Designing a nanobody against an Actinomycetaceae cold-shock DNA-binding domain protein

The site on this Actinomycetaceae cold-shock DNA-binding domain protein mixes oily and charged side chains across a largely helical surface. A binder has to cover the oily groups without stripping water from charges that then find no partner.

Target sequence: MPTGKVKFFDEKKGFGFIAGDDGAEVYFAASALPVGARVRAGTRVEFGVAETRRGPQALTVTPKAKVESLARKNRRKPEAMVPIVEDLIKILDKSSTQLRRGRYPDGGHRIAAALRALADDFDA

Starting nanobody: QLQLVESGGGLVQAGGSMRLSCAASRNIEDLLMGWHRQAPGKQRELVAKIFVGTIEYADSVKGRFTISRDNTKNTVYLQMNSLKVEDTAVYYCAALDFPELRYYWGQGTQVTVSS

Co-folded model of the target and the binder:
């Protein structure tokens, strides 16, 4: 699905425009949003485009900020993350030593899974 | 879910030895396993941890304590030698599941070292 950012949304008039990542600007009505969703300028969205009599229009607009907000709500608490991050730092330090000796570390898939999970929490 | 059950604690004379065990409810090979302790009125502190080929000890126990594990029994051990009164604490088994970024804790076992 195409992605982009909300250029603006006029809540009173019930419409806005998306600046697509491809450079196109696409009209959307408030009805294209999920029930209860809110957007503003800069909200990242995925959208479904259809051709209409007035040109291209996004008939479905899904805020990525709303998805990101749910991920942020579900993140581990910062204080719980501290010892985990500290342990990972020590393991990566040991891994650097192994790499200097021409060997990838044992448990690399476990380390990779941890790094992916950490990235998700940081980027939420 | 992961359950950890400590055993082996009790009363021991200073200079003596004791071995703690921590049985896990599932395979521990992929986990960072460790022992922590909490003396009365103090914060919980690291004693030892082991992940794959990496072992770490607190300075206060180096040379006296040895962490090991038996993956076929899903069990982690803490061999404690040359025990001192200041080693008196509740000892907790801990596990970090890296894919979930989640620590699990046992209920603890009391170790009391008398002079």
């Amino acid at each position: 699905m195409p992605t982009g950012k909300v250029k603006f949304f006029d809540e009173k008039k019930g419409f806005g425009f998306i600046a697509g990542d491809d450079g196109a600007e696409v009209y959307f009505a408030a009805s294209a949003l999920p029930v209860g969703a809110r957007v503003r300028a800069g909200t990242r969205v995925e959208f479904g485009v259809a051709e209409t009599r007035r040109g291209p229009q996004a008939l479905t607009v899904t805020p990525k900020a709303k998805v990101e907000s749910l991920a942020r709500k579900n993140r581990r608490k910062p204080e719980a993350m501290v010892p985990i991050v500290e342990d990972l730092i020590k393991i990566l330090d040991k891994s650097s030593t192994q790499l200097r000796r021409g060997r990838y570390p044992d448990g690399g898939h476990r380390i990779a899974a941890a790094l992916r999970a950490l990235a998700d929490d940081f980027d939420a | 879910q992961l359950q950890l059950v400590e055993s082996g604690g009790g009363l021991v004379q200073a200079g003596g030895s004791m071995r703690l065990s921590c049985a896990a409810s599932r395979n521990i090979e992929d986990l960072l396993m460790g022992w922590h302790r909490q003396a009365p009125g103090k914060q919980r502190e690291l004693v030892a941890k082991i992940f794959v080929g990496t072992i770490e000890y607190a300075d206060s126990v180096k040379g006296r304590f040895t962490i090991s594990r038996d993956n076929t029994k899903n069990t982690v051990y803490l061999q404690m030698n040359s025990l001192k009164v200041e080693d008196t604490a509740v000892y907790y088994c801990a596990a970090l599941d890296f894919p979930e970024l989640r620590y699990y804790w046992g209920q603890g076992t009391q170790v009391t070292v008398s002079s």

All structures and outcomes here are computed predictions, untested by experiment. Residues are numbered sequentially along each chain, not by an antibody scheme.

The nanobody's binding loops are CDR1, CDR2 and CDR3. Initially, its F51, L96, F98 and L101 cover hydrophobic target residues, while its D30, K49 and E56 form salt bridges with target R110, D87 and K90, respectively. Each trial mutates the reference, meaning the best design so far. Residues belong to the binder unless marked as the target's.

1. Problem: What is the predicted binding consequence of E29D/L101V? Solution: Reduced binding, so the starting design stays. In the reference, E29 of CDR1 grazes target R110, and L101 of CDR3 rests against target M81, I84 and A117. Both mutations shorten a side chain and may cost reach, but the variant cannot be placed reliably, and neither can be blamed alone.

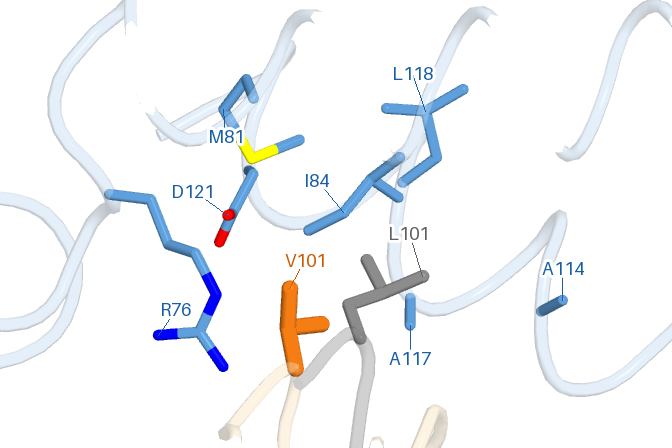
L101V near target M81, I84 and A117, with the old side chain gray, the new one orange and target residues blue. Each close-up shows one of several predicted models, with close polar atoms joined by dashes; a bond that most other predictions lack is treated as absent in the text.

2. Problem: With D30Q/F51W, would you expect a stronger or weaker binder? Solution: Neither; predicted binding is comparable, and the reference stands. D30 pairs with target R110, while F51 in CDR2 lies against target I91 and R110. Glutamine removes a charge and tryptophan enlarges a ring. The effects might offset each other, but there is no dependable structure to show it.

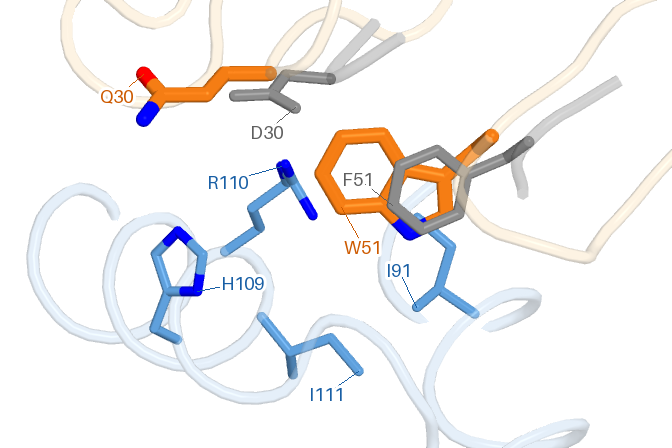
D30Q/F51W beside target I91, R110 and I111.

3. Problem: What binding outcome is expected for E56Q/Y103F relative to the reference? Solution: Likely impaired, so both are dropped. E56 forms a salt bridge with target K90, and Y103 hydrogen-bonds to target D87 while touching target P83 and I84. The mutations remove a charge and a hydroxyl, which could explain the decline, although the new arrangement is uncertain.

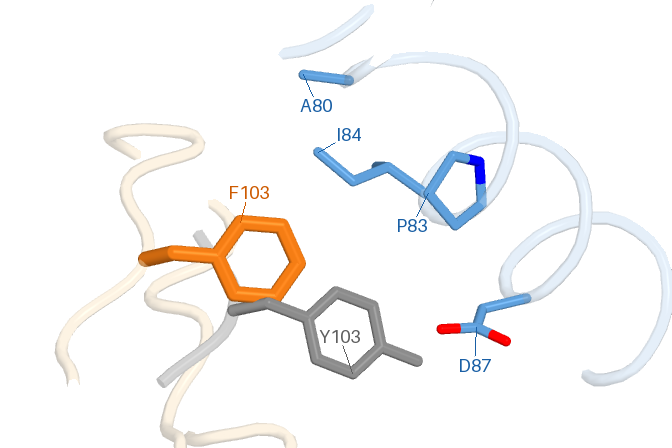
Y103F beside target P83, I84 and D87.

4. Problem: Would T54Q/L101E be predicted to bind less well than the reference? Solution: No, about as well, and neither is kept. T54 in CDR2 only brushes target K94, whereas Q54 contacts target I91 and K94 and hydrogen-bonds to target S95 and the I91 backbone. E101 gains a backbone hydrogen bond to target R76, but leaves target I84 and A117 and approaches the like-charged target D121. Gains and losses may cancel.

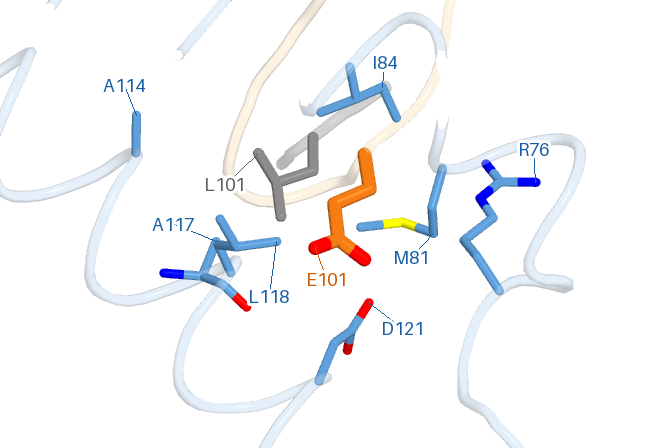
L101E among target R76, M81, I84 and D121.

5. Problem: Does T54I make this a weaker binder in the prediction? Solution: Not weaker; stronger, in fact, and it becomes the reference. Where threonine hardly reaches target K94, isoleucine settles against target I91 and K94. This lone mutation suggests that the spot rewards hydrophobic surface, since even lysine offers a hydrocarbon stem beneath its charged tip.

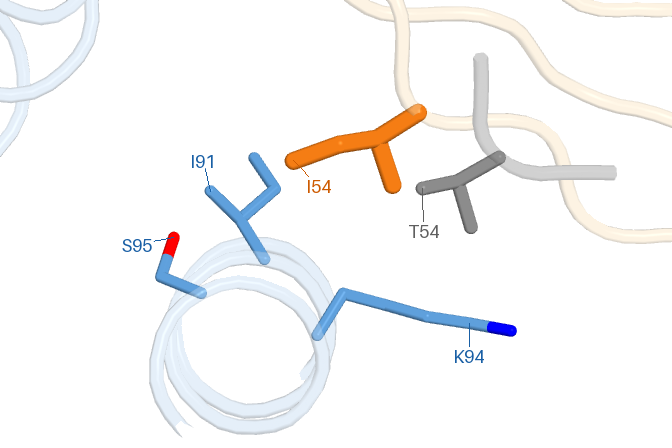
T54I beside target I91, K94 and S95.

6. Problem: How would you summarise the predicted effect of L32R/E56Y/F98S? Solution: Greatly reduced binding; all are discarded. In the reference, L32 touches target D87, E56 pairs with target K90, and F98 nestles among target I84, L88, I91 and A114. The variant has no trustworthy binding geometry. Losing the ring or adding a bulky charge could each be costly, but this trial cannot apportion the damage.

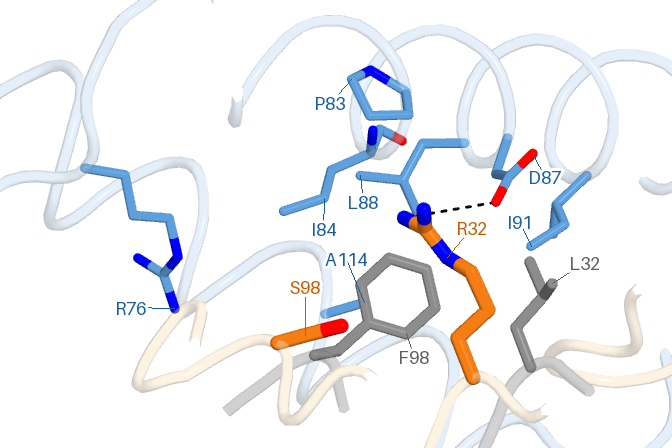
F98S and L32R near target I84, D87, L88 and I91.

7. Problem: If F98L alone is made, is the modelled binder stronger or weaker? Solution: Weaker, so F98 stays. Leucine keeps contact with target I91 and A114 but loses target I84 and L88, and neighbouring contacts shift. Hydrophobic character alone seems insufficient here: the broad aromatic ring probably spans a patch that leucine only partly covers.

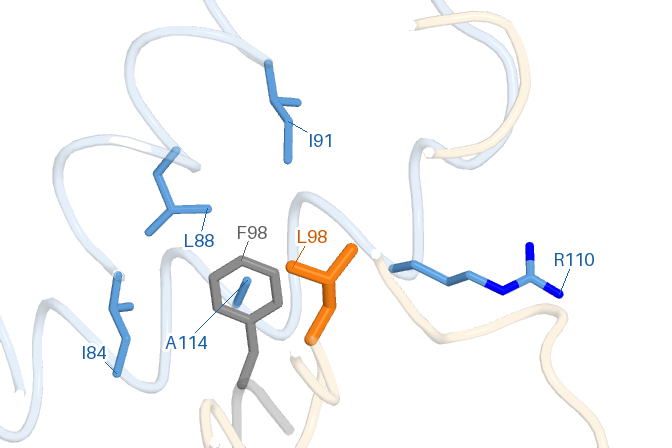
F98L among target I84, L88, I91 and A114.

8. Problem: How is P99Y expected to bind relative to the reference? Solution: Likely comparably, and it is not adopted. P99 in CDR3 skims target A117. Tyrosine finds target A113, while L101 loses its contact with target A117. The added bulk appears to trade one contact for another.

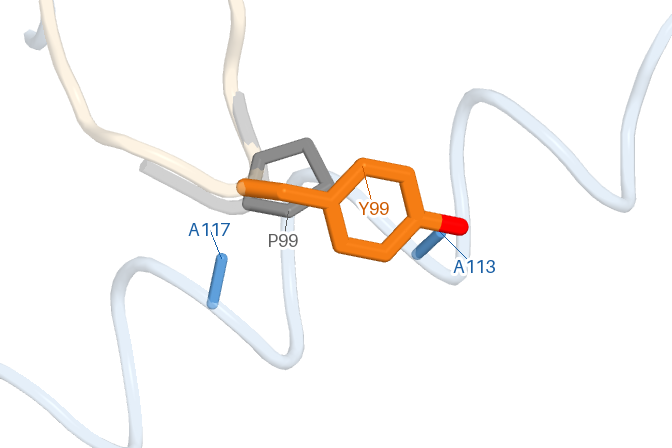
P99Y beside target A113 and A117.

9. Problem: Would G53D/E56I/L96N be expected to bind less well? Solution: No, it is predicted to bind better and becomes the reference. G53 has no consistent partner, whereas D53 hydrogen-bonds to target Q98 and the backbone of target D106, despite the latter's negative charge. I56 exchanges a salt bridge for packing along target K90 and K94. N96 still touches target I84 and adds a hydrogen bond to target D87 that leucine's side chain cannot make. Any of these may contribute.

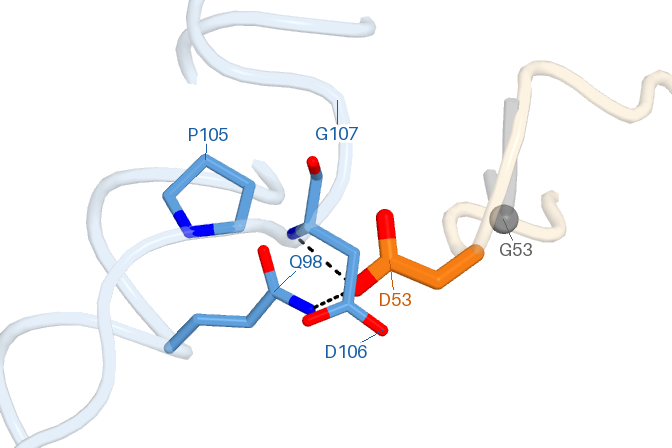
G53D near target Q98 and D106.

10. Problem: What does D53Q/N96Y do to predicted binding? Solution: It reduces it sharply, and the reference is unchanged. Both mutations enlarge hydrogen-bonding residues: D53 engages target Q98 and D106, and N96 engages target D87. The larger groups may not fit, though no reliable complex emerges to confirm crowding at either position.

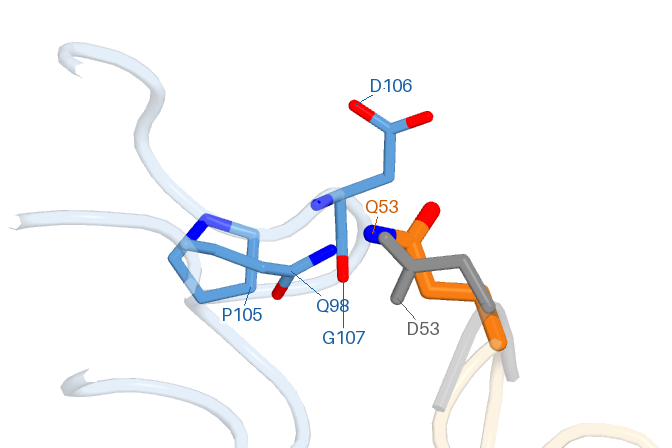
D53Q near target Q98 and D106.

11. Problem: Would you call D53G/N96G/R102Q a stronger or weaker binder? Solution: Weaker, by prediction, so it is set aside. The glycines give up hydrogen bonds to target Q98, D106 and D87. Q102 removes a positive charge from beside target R76, but also loses that contact. Any relief from repulsion is apparently outweighed by the combined losses.

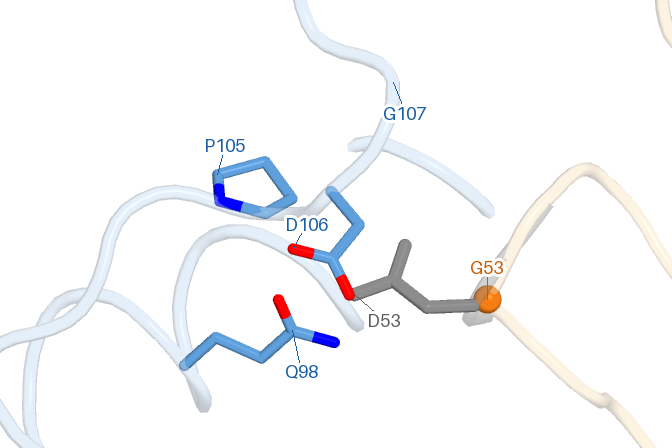
D53G near target Q98, P105 and D106.

12. Problem: Does F51W/V52D weaken computed binding? Solution: No, it strengthens it, and both are carried forward. W51 retains target I91 and R110 and also reaches target I111. V52 lies against target D106 and G107; D52 keeps the glycine contact and forms a salt bridge with target R110. Wider packing and charge pairing plausibly help. F51W also appears in trial 2 without a net gain, but is never tested alone.

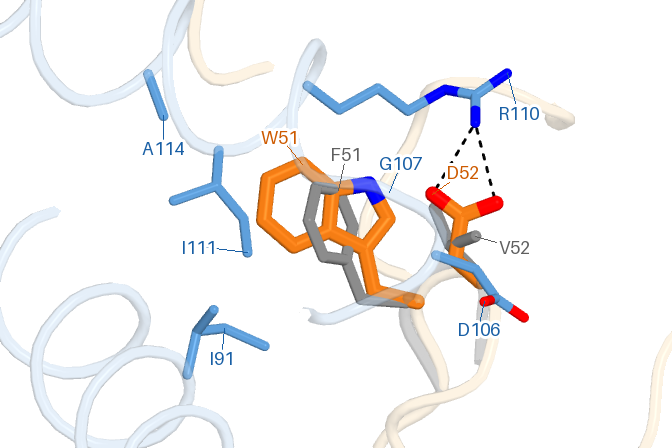
F51W/V52D among target I91, G107, R110 and I111.

13. Problem: What is the modelled binding consequence of L32R alone? Solution: Greatly reduced binding, so leucine stays. L32 in CDR1 sits against target D87 and I91. Arginine might seem a natural partner for that aspartate, yet the variant finds no convincing placement. A long, charged side chain probably suits this partly hydrophobic space poorly, especially with K49 already pairing with target D87.

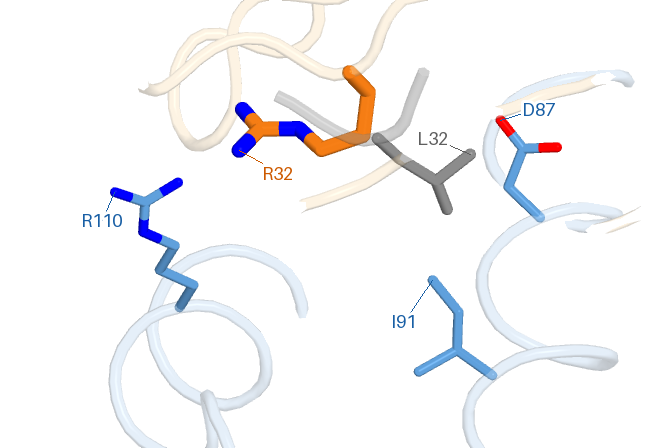
L32R beside target D87, I91 and R110.

14. Problem: With N96S/P99S, is the predicted binder stronger or weaker? Solution: Stronger, and it becomes the reference. S96 preserves the hydrogen bond to target D87, while S99 lacks even proline's faint contact with target A117. Elsewhere, K49 gains contact with target K90, but Y103 loses its hydrogen bond to target D87. These contacts do not clearly explain the gain.

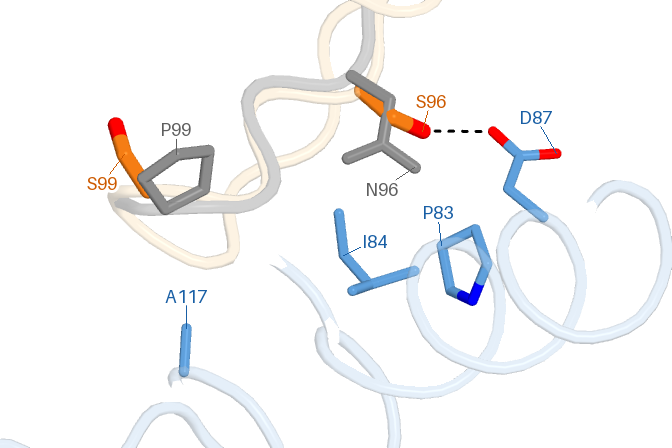
N96S/P99S near target I84, D87 and A117.

15. Problem: What binding outcome would you expect from D30E/I54F/I56D? Solution: Likely impaired relative to the reference, which is retained. E30 keeps the salt bridge to target R110, and F54 adds target K90 to its contacts. However, D56 scarcely reaches target K90 and K94 despite their opposite charge, and D53 loses its hold on target D106. Disturbed CDR2 packing is a plausible cause.

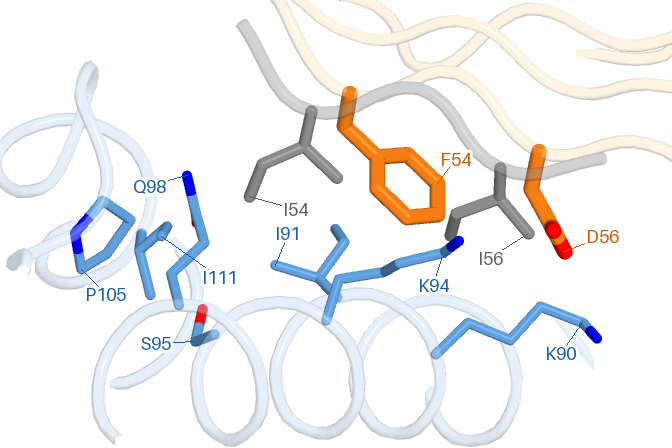
I54F/I56D near target K90, I91 and K94.

16. Problem: Would I56L/F98P be predicted to bind less well than the reference? Solution: Yes, far less well; neither is kept. L56 maintains contact with target K90 and K94 and adds target I91. F98 covers target I84, D87, L88 and A114, of which proline retains only the alanine. Losing the aromatic ring is the likelier cause, given trial 7, though it is not isolated here.

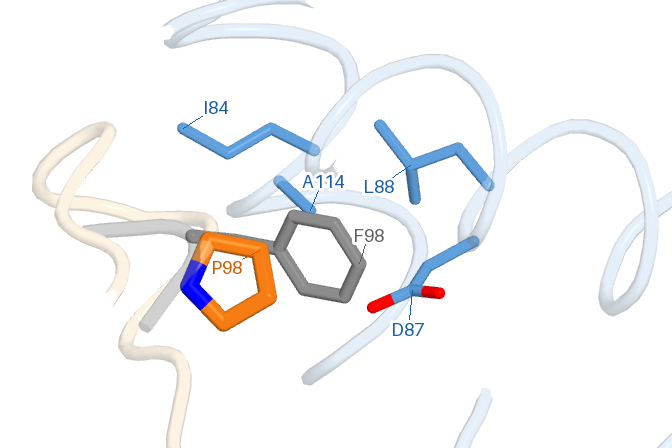
F98P among target I84, D87, L88 and A114.

17. Problem: Is D97E/F98Y predicted to be a weaker binder? Solution: Not weaker, just about equivalent, so the reference stands. D97 only grazes target I84, and E97 has no regular partner. Y98 preserves packing with target I84, L88 and A114 and hydrogen-bonds to the backbone of the first two. An aromatic replacement seems tolerated, but the pair brings no net gain.

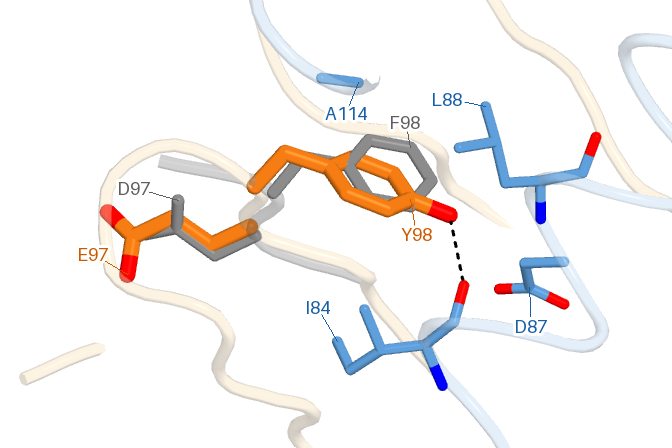
D97E/F98Y among target I84, D87, L88 and A114.

The best design comes from trial 14 and carries F51W/V52D/G53D/T54I/E56I/L96S/P99S. It is predicted to bind far better than the starting nanobody, with a confidently modelled interface.

Final nanobody: QLQLVESGGGLVQAGGSMRLSCAASRNIEDLLMGWHRQAPGKQRELVAKIWDDIIIYADSVKGRFTISRDNTKNTVYLQMNSLKVEDTAVYYCAASDFSELRYYWGQGTQVTVSS

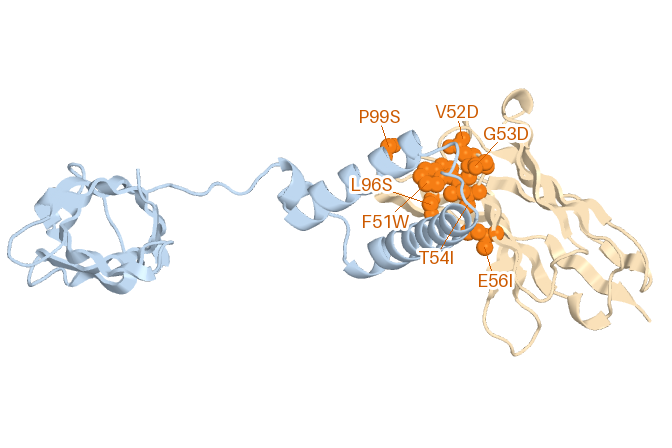
The whole final complex, with the target pale blue, the binder pale orange and side chains that differ from the start as orange spheres.

The predictions favor a hydrophobic centre with polar partners around it. Binder position 98 prefers an aromatic ring over target I84, L88 and A114. L32, W51 and I54 gather around target I91, while I54 and I56 lie along the target's lysines and L101 covers target M81 and A117. Single mutations support the choices at 32, 54 and 98; the others rest on combined changes and modelled contacts.

Around that centre, the favored design sets acidic E29, D30 and D52 against target R110, and D53 against target R103 and the backbone of target D106. Target D87 is met by K49 and a small hydrogen-bonding side chain at 96. The predictions argue against arginine at 32 and loss of the aromatic ring at 98 and, more tentatively, against aspartate at 56 and tyrosine or glycine at 96.